# Side-chain substitutions in a minibinder against an antibiotic biosynthesis monooxygenase

The target is antibiotic biosynthesis monooxygenase from Diaphorobacter aerolatus.

Target sequence: MPAASPQFVVSQDAKRAHSATTVLVQFQVRTESREAFAKLMQSVKLNLPQVPGCLEASVFISEGQPLRYVLVEQWESAARHAAHVRALQDSGEWRAIEQHLDGAPTVEYLLEQ

Starting minibinder: MLKELSKEELKVLKKLFKENTKKYKKKKKEDPEEAEADFSEFLWQLARERGVKLDNRATVKESYKEVKELL

Modelled complex:
């Protein structure tokens, strides 16, 4: 079962299209991939802030679920984040991430209240 | 400073640059925001293939000019 593309919804709200957006990405990592994924996330932490449109990125592991990763990312726009994901899909890097996971990653675009 | 590439590798990058430039110009007529985002990502990745890290806050025009000089 190949992993599906990240599920996300891009709002047509013009306000959101012109403002920074917060992106929440979650990974549930398979036990056998624990060490490989930790190394992968170290690389992501260093490289992600250098990607066009990425303003900031933080990588967390759930304290109570050490195989659940949560990335909190700031992007210039949802379109910028979506373009990055498409590039990872095109290069095969997204599939390489998914092979370590128990299920599809989740991607959620958040609005600050 | 530039990453050394074989003639064949550089030829591939030049071809990709031309193809993606055409794709960008065509797509921006339909969805300029998505076209700009996709092309910016492509240019950033292509520069990395030459060992160059573009300013991730640069405009697409600035990135295009820099990458063109790398090929």
């Amino acid at each position: 079962m190949p992993a599906a593309s990240p599920q996300f919804v891009v709002s047509q709200d013009a306000k959101r299209a012109h403002s920074a957006t917060t992106v929440l990405v979650q990974f549930q990592v398979r036990t056998e991939s624990r060490e490989a994924f930790a190394k992968l996330m170290q690389s992501v932490k260093l490289n992600l802030p250098q990607v066009p449109g990425c303003l900031e990125a933080s990588v967390f592991i759930s304290e109570g679920q050490p195989l659940r990763y949560v990335l909190v990312e700031q992007w210039e726009s949802a379109a910028r984040h979506a373009a990055h994901v498409r590039a990872l899909q095109d290069s095969g890097e997204w599939r390489a991430i998914e092979q370590h996971l128990d299920g599809a990653p989740t991607v959620e675009y958040l609005l600050e209240q | 400073m530039l990453k050394e590439l074989s003639k064949e590798e550089l030829k591939v990058l030049k071809k990709l640059f031309k193809e993606n430039t055409k794709k960008y110009k065509k797509k921006k007529k339909e969805d300029p925001e998505e076209a700009e985002a996709d092309f910016s990502e492509f240019l950033w990745q292509l520069a990395r293939e030459r060992g160059v890290k573009l300013d991730n806050r640069a405009t697409v025009k600035e990135s295009y000019k820099e990458v063109k000089e790398l090929l």

All structures and binding outcomes described here are computed predictions, and none has been measured experimentally.

## Step 1: N56F

N56F makes a far poorer predicted binder than the parent, the best design so far and here the starting sequence. The binder's loop residue N56 hydrogen-bonds to the backbone of target P49, V51 and C54, rests against Q50 and V51, and shares a backbone-to-backbone bond with G53. The variant cannot be placed reliably, plausibly because a phenyl ring has no polar group to offer the target backbone.

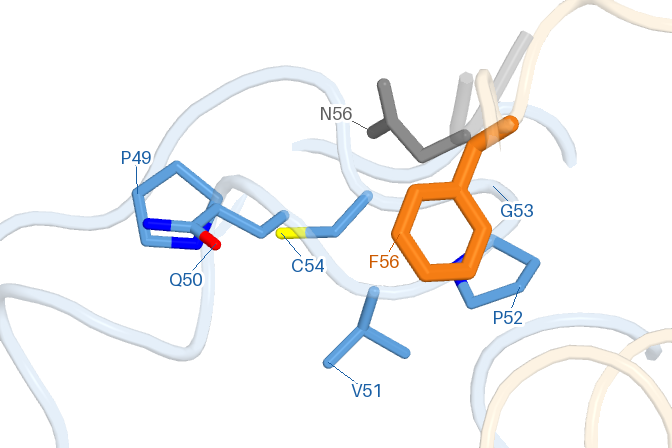
N56F overlaid on the parent's pose near target P49 to C54, with the old side chain gray, the new one orange and target residues blue. The close-ups each come from a single predicted structure, whose polar contacts are dashed; the description keeps to bonds found in a majority of the models.

## Step 2: W44I

With W44I, the modelled interaction gets much weaker. W44, on the binder's second helix, lies against target Q50, V51 and P52 and hydrogen-bonds to the Q50 backbone. Isoleucine yields no dependable complex. It is hydrophobic too, but lacks the broad ring and its NH donor, and either loss could matter.

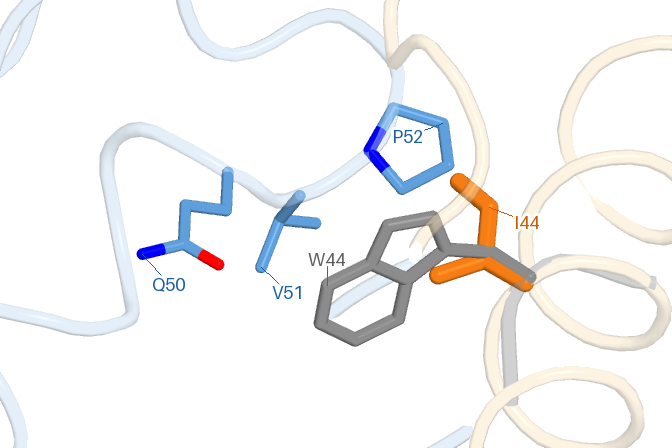
W44I overlaid on the parent's pose beside target Q50, V51 and P52.

## Step 3: E33R

The calculation strongly disfavors E33R. In the parent, E33 on helix 2 leans on target A79, whereas the variant's position is uncertain. Reversing the charge may be costly near a target helix that carries R80 and R86, although the A79 contact alone does not explain the result.

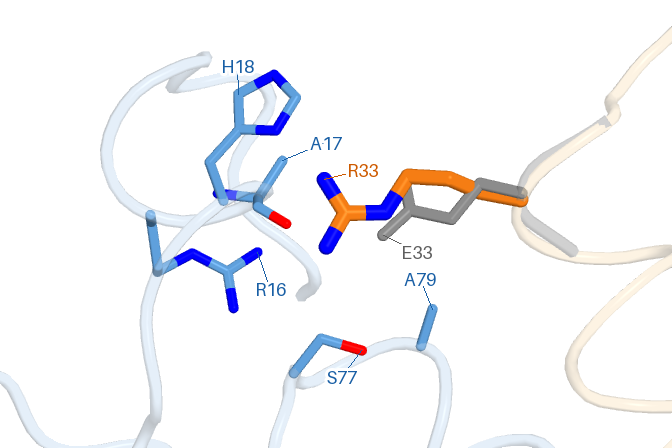
E33R overlaid on the parent's pose near target R16, A17, H18, S77 and A79.

## Step 4: N56H

N56H underperforms badly in silico, and no convincing binding mode emerges. Histidine can form hydrogen bonds, but its ring is larger than the asparagine amide and presents its donors differently. Polarity alone seems insufficient to engage the backbone of target P49, V51 and C54.

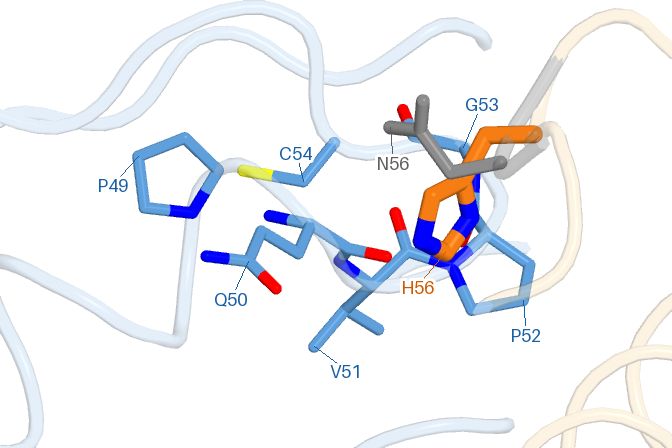
N56H overlaid on the parent's pose beside target P49 to C54.

## Step 5: R57Y

R57Y is a much poorer predicted binder. The binder's loop residue R57 sits against L55 on a target strand, and with tyrosine the complex is no longer well defined. An aromatic ring might seem a good partner for leucine, so the site may depend on arginine's flexibility or charge.

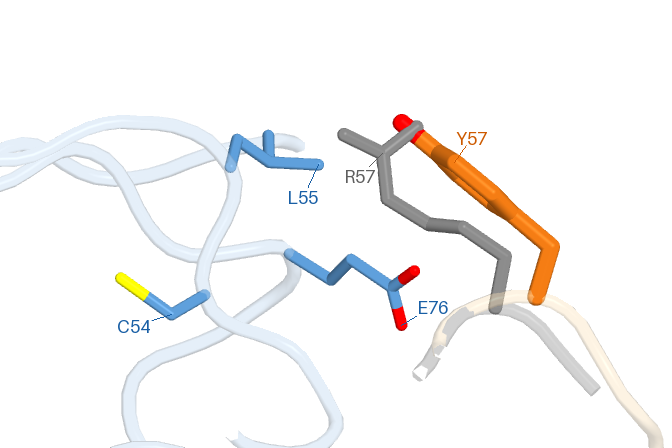
R57Y overlaid on the parent's pose near target C54, L55 and E76.

## Step 6: N56L

The modelled interaction weakens sharply with N56L, leaving no trustworthy placement. Leucine is close to asparagine in size and branching, but its side chain cannot hydrogen-bond to the target backbone. Together with phenylalanine and histidine, it suggests that this position needs both a compact shape and suitably placed polar atoms.

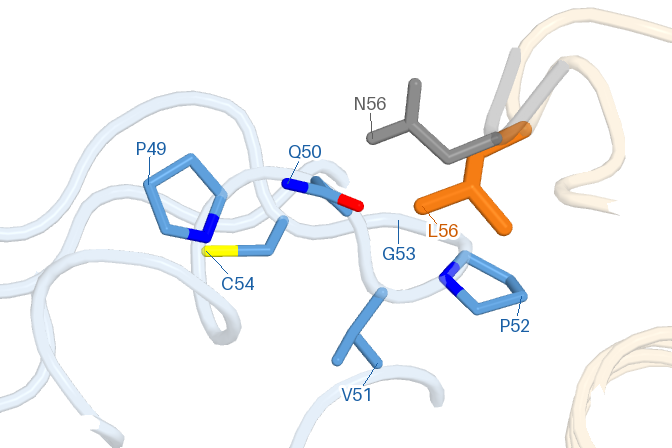
N56L overlaid on the parent's pose beside target P49 to C54.

## Step 7: E33F

E33F is heavily disfavored by the calculation. Phenylalanine could in principle cover target A79, which the glutamate touches, yet the variant finds no secure position. Both substitutions at 33 add bulk and remove a negative charge, so either change may be responsible.

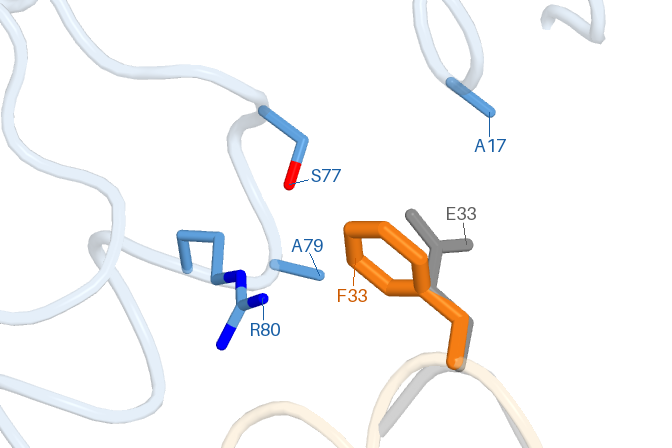
E33F overlaid on the parent's pose near target A17, S77, A79 and R80.

## Step 8: E41Y

E41Y outperforms the parent by a wide margin in silico and is carried forward. E41, on helix 2, hydrogen-bonds to target H84 and lies against H84 and A87. Tyrosine preserves these interactions and also reaches target V51, while the binder's A37 gains a contact with target A79. This largely nonpolar patch probably suits an uncharged side chain better than a carboxylate.

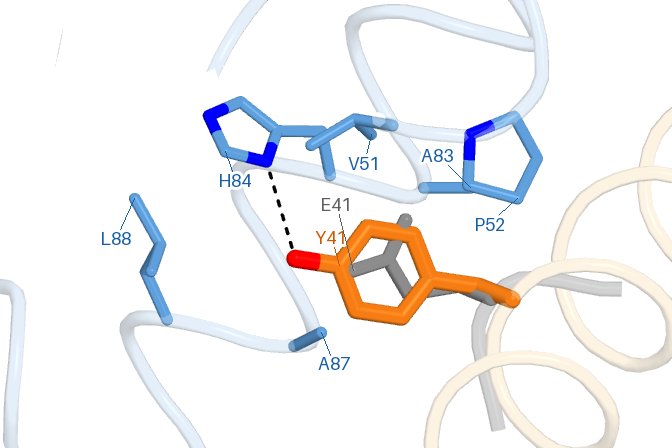
E41Y among target V51, P52, A83, H84, A87 and L88.

## Step 9: E36D and Y41V

Together, E36D and Y41V give a better predicted binder, which becomes the parent. Position 36 on helix 2 only grazes target R80, whether glutamate or aspartate. Valine at 41 gives up the contacts with target V51, H84 and A87, including the hydrogen bond, and settles against A83.

The ring and its bond to H84 are therefore dispensable in this background. Tyrosine and valine both replace the original charge with nonpolar surface, which may be what the site prefers. The contacts do not account for the gain, however, and neither substitution can be credited separately.

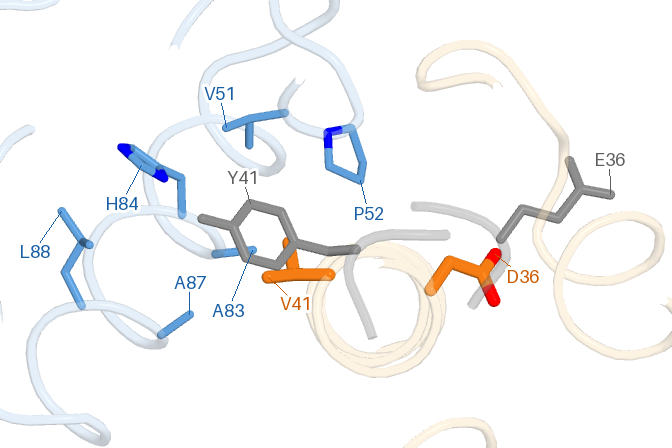
The E36D and Y41V variant, with target V51, P52, A83, H84, A87 and L88.

## Step 10: S40Q

S40Q makes the modelled interaction far weaker. The binder's S40, on helix 2, hydrogen-bonds to target R80. Glutamine can also accept a hydrogen bond, but the variant has no reliable fit, perhaps because the longer side chain overshoots a space suited to serine.

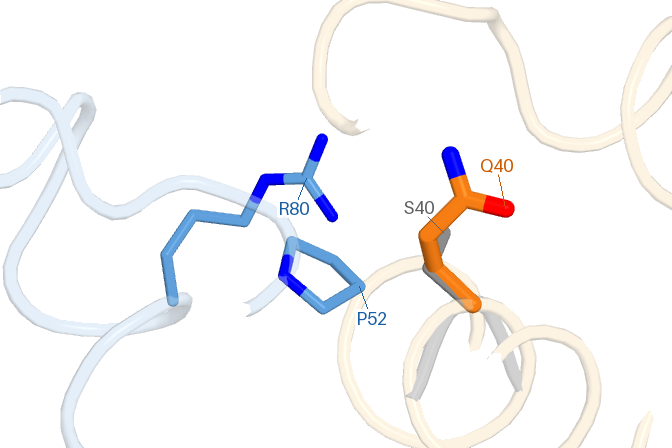
S40Q overlaid on the parent's pose near target P52 and R80.

## Step 11: A37M

A37M falls far below the parent in silico. A37 presses its methyl group against target R80 from helix 2, and with methionine the arrangement of the complex is uncertain. The two helices probably approach too closely here to admit a long side chain.

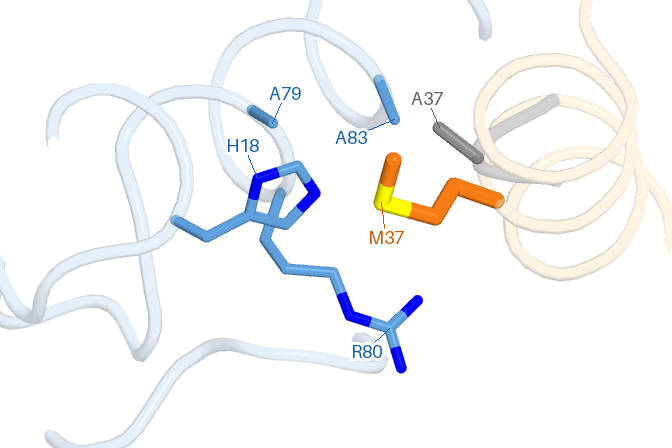
A37M near target H18, A79, R80 and A83.

## Step 12: S40L

S40L is strongly disfavored by the calculation, with no credible complex. Leucine removes the hydroxyl that bonds to target R80 and adds bulk. Since polar glutamine also fares poorly, limited room is the simplest shared explanation, though the geometry of the serine bond may matter too.

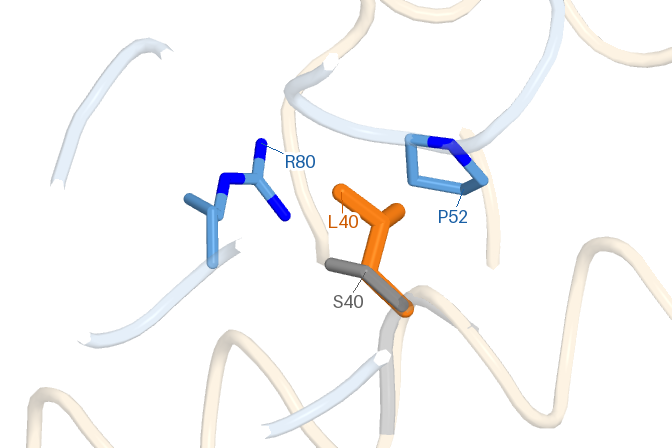
S40L overlaid on the parent's pose near target P52 and R80.

## Step 13: E34Q

Predicted binding is much poorer with E34Q. E34 on helix 2 lies along target R86, and the glutamine variant cannot be positioned with confidence. The substitution keeps nearly the same shape while removing the charge, which points to electrostatic attraction to R86 even though the parent shows no salt bridge between them.

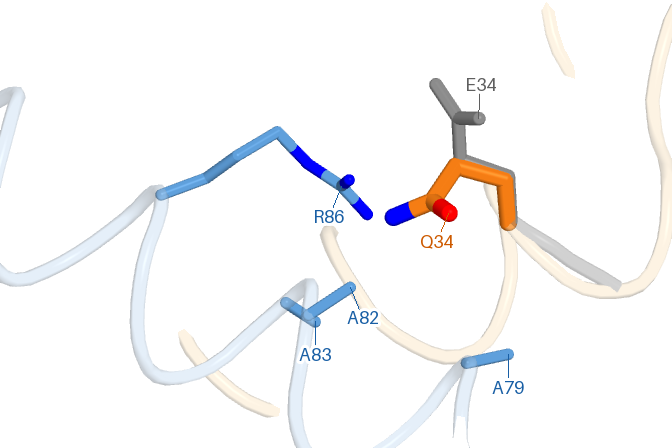
E34Q overlaid on the parent's pose near target A79, A82, A83 and R86.

## Step 14: N56H

In the present parent, N56H again weakens the modelled interaction greatly. This time a complex is obtained, and histidine touches only target Q50. The hydrogen bonds to the backbone of P49, V51, G53 and C54 are gone, as is the packing against V51. This supports the inference that asparagine's geometry anchors the binder's loop.

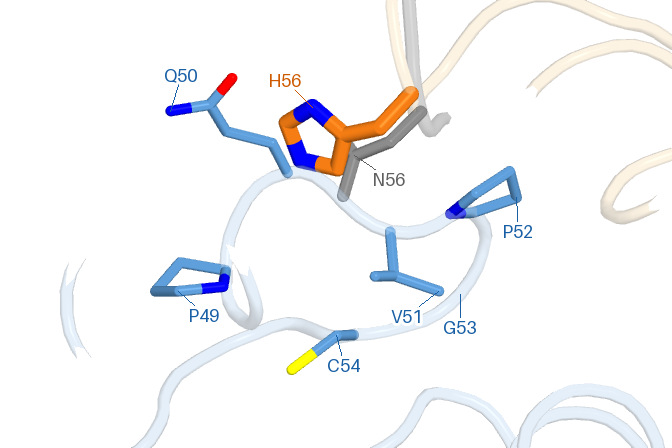
N56H beside target P49 to C54.

## Step 15: R57E

R57E underperforms the parent severely in silico. Arginine rests on target L55, while glutamate leaves the binding mode unresolved. Both glutamate and tyrosine remove a long, positively charged side chain, so reach or charge may be needed. Attraction to the nearby target E76 is possible, although no direct salt bridge is seen.

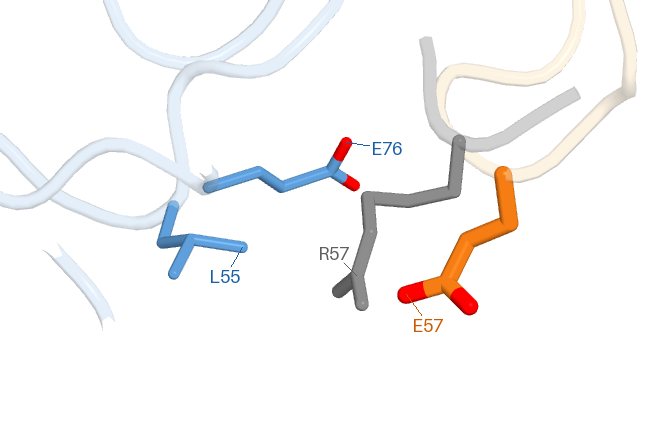
R57E overlaid on the parent's pose near target L55 and E76.

## Step 16: D36L

The calculation disfavors D36L by a large margin and gives no dependable placement. The binder's D36 makes only glancing contact with target R80, too little to explain such a loss. Glutamate and aspartate both support a modelled complex, so a negative charge near that arginine may help.

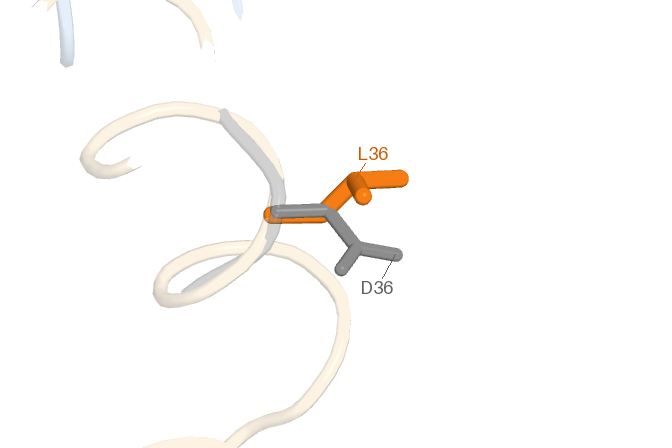
D36L overlaid on the parent's pose, with no target residue close enough to draw.

## Step 17: Q45R

With Q45R the modelled interaction gets stronger, and the substitution is kept. Q45 on helix 2 just brushes target A87. Arginine lies against A87 and forms a salt bridge with target E93. Its length appears to serve twice, supplying nonpolar surface along the alanine and delivering a positive charge to the carboxylate.

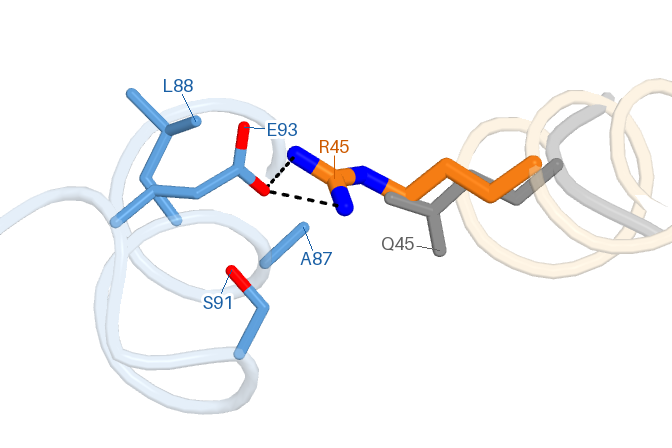
Q45R near target A87, L88, S91 and E93.

## Step 18: D38G

D38G is a poorer predicted binder, so the parent stands. D38 on helix 2 forms a salt bridge with target R86, whereas glycine hardly reaches target A83. The binder's E34 switches from packing against R86 to a salt bridge with it, and N56 gains contact with target P52. These adjustments may soften the loss, but do not make up for it. Glycine may also loosen the helix.

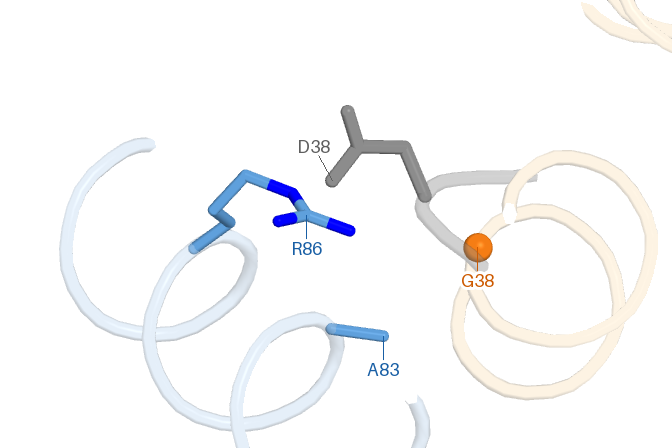
D38G near target A83 and R86.

## The resulting design

The best design overall comes from step 17 and differs from the start by E36D, E41V and Q45R. It is a far better predicted binder than the starting sequence, and its interface is modelled with confidence.

Final sequence: MLKELSKEELKVLKKLFKENTKKYKKKKKEDPEEADADFSVFLWRLARERGVKLDNRATVKESYKEVKELL

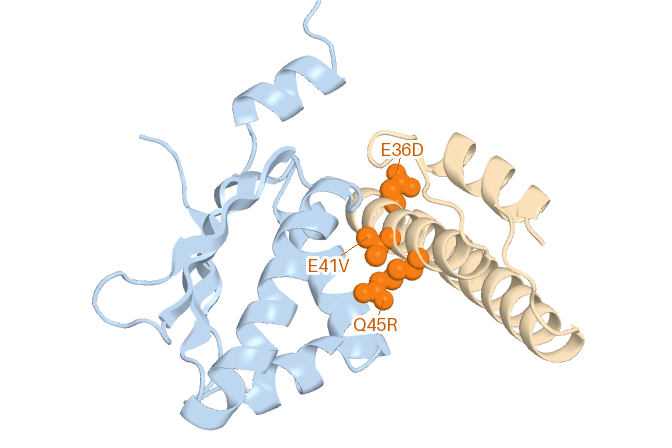
The whole final complex, with the target pale blue, the binder pale orange and side chains that differ from the start as orange spheres.

## What the target wants from a binder

Along target P49 to C54, the predictions favor side chains that combine close packing with hydrogen bonds to the backbone. Binder W44 and N56 supply both, and every replacement tried is strongly disfavored. Beside them, binder K53 hydrogen-bonds to target Q50 in the final model, though it is never varied, and arginine is preferred at 57, near target L55.

Facing target A79, R80 and R86, the calculations favor acidic residues at binder positions 33, 34, 36 and 38, with small ones at 37 and 40. Position 41 does better uncharged, as tyrosine or as valine accompanied by D36. Arginine at 45 is favored, reaching across target A87 to E93.

The changes to avoid, on these predictions, are enlarging A37 or S40, removing the negative charges around the target's arginines, and trading W44, N56 or R57 for side chains that lack their shape and polar groups.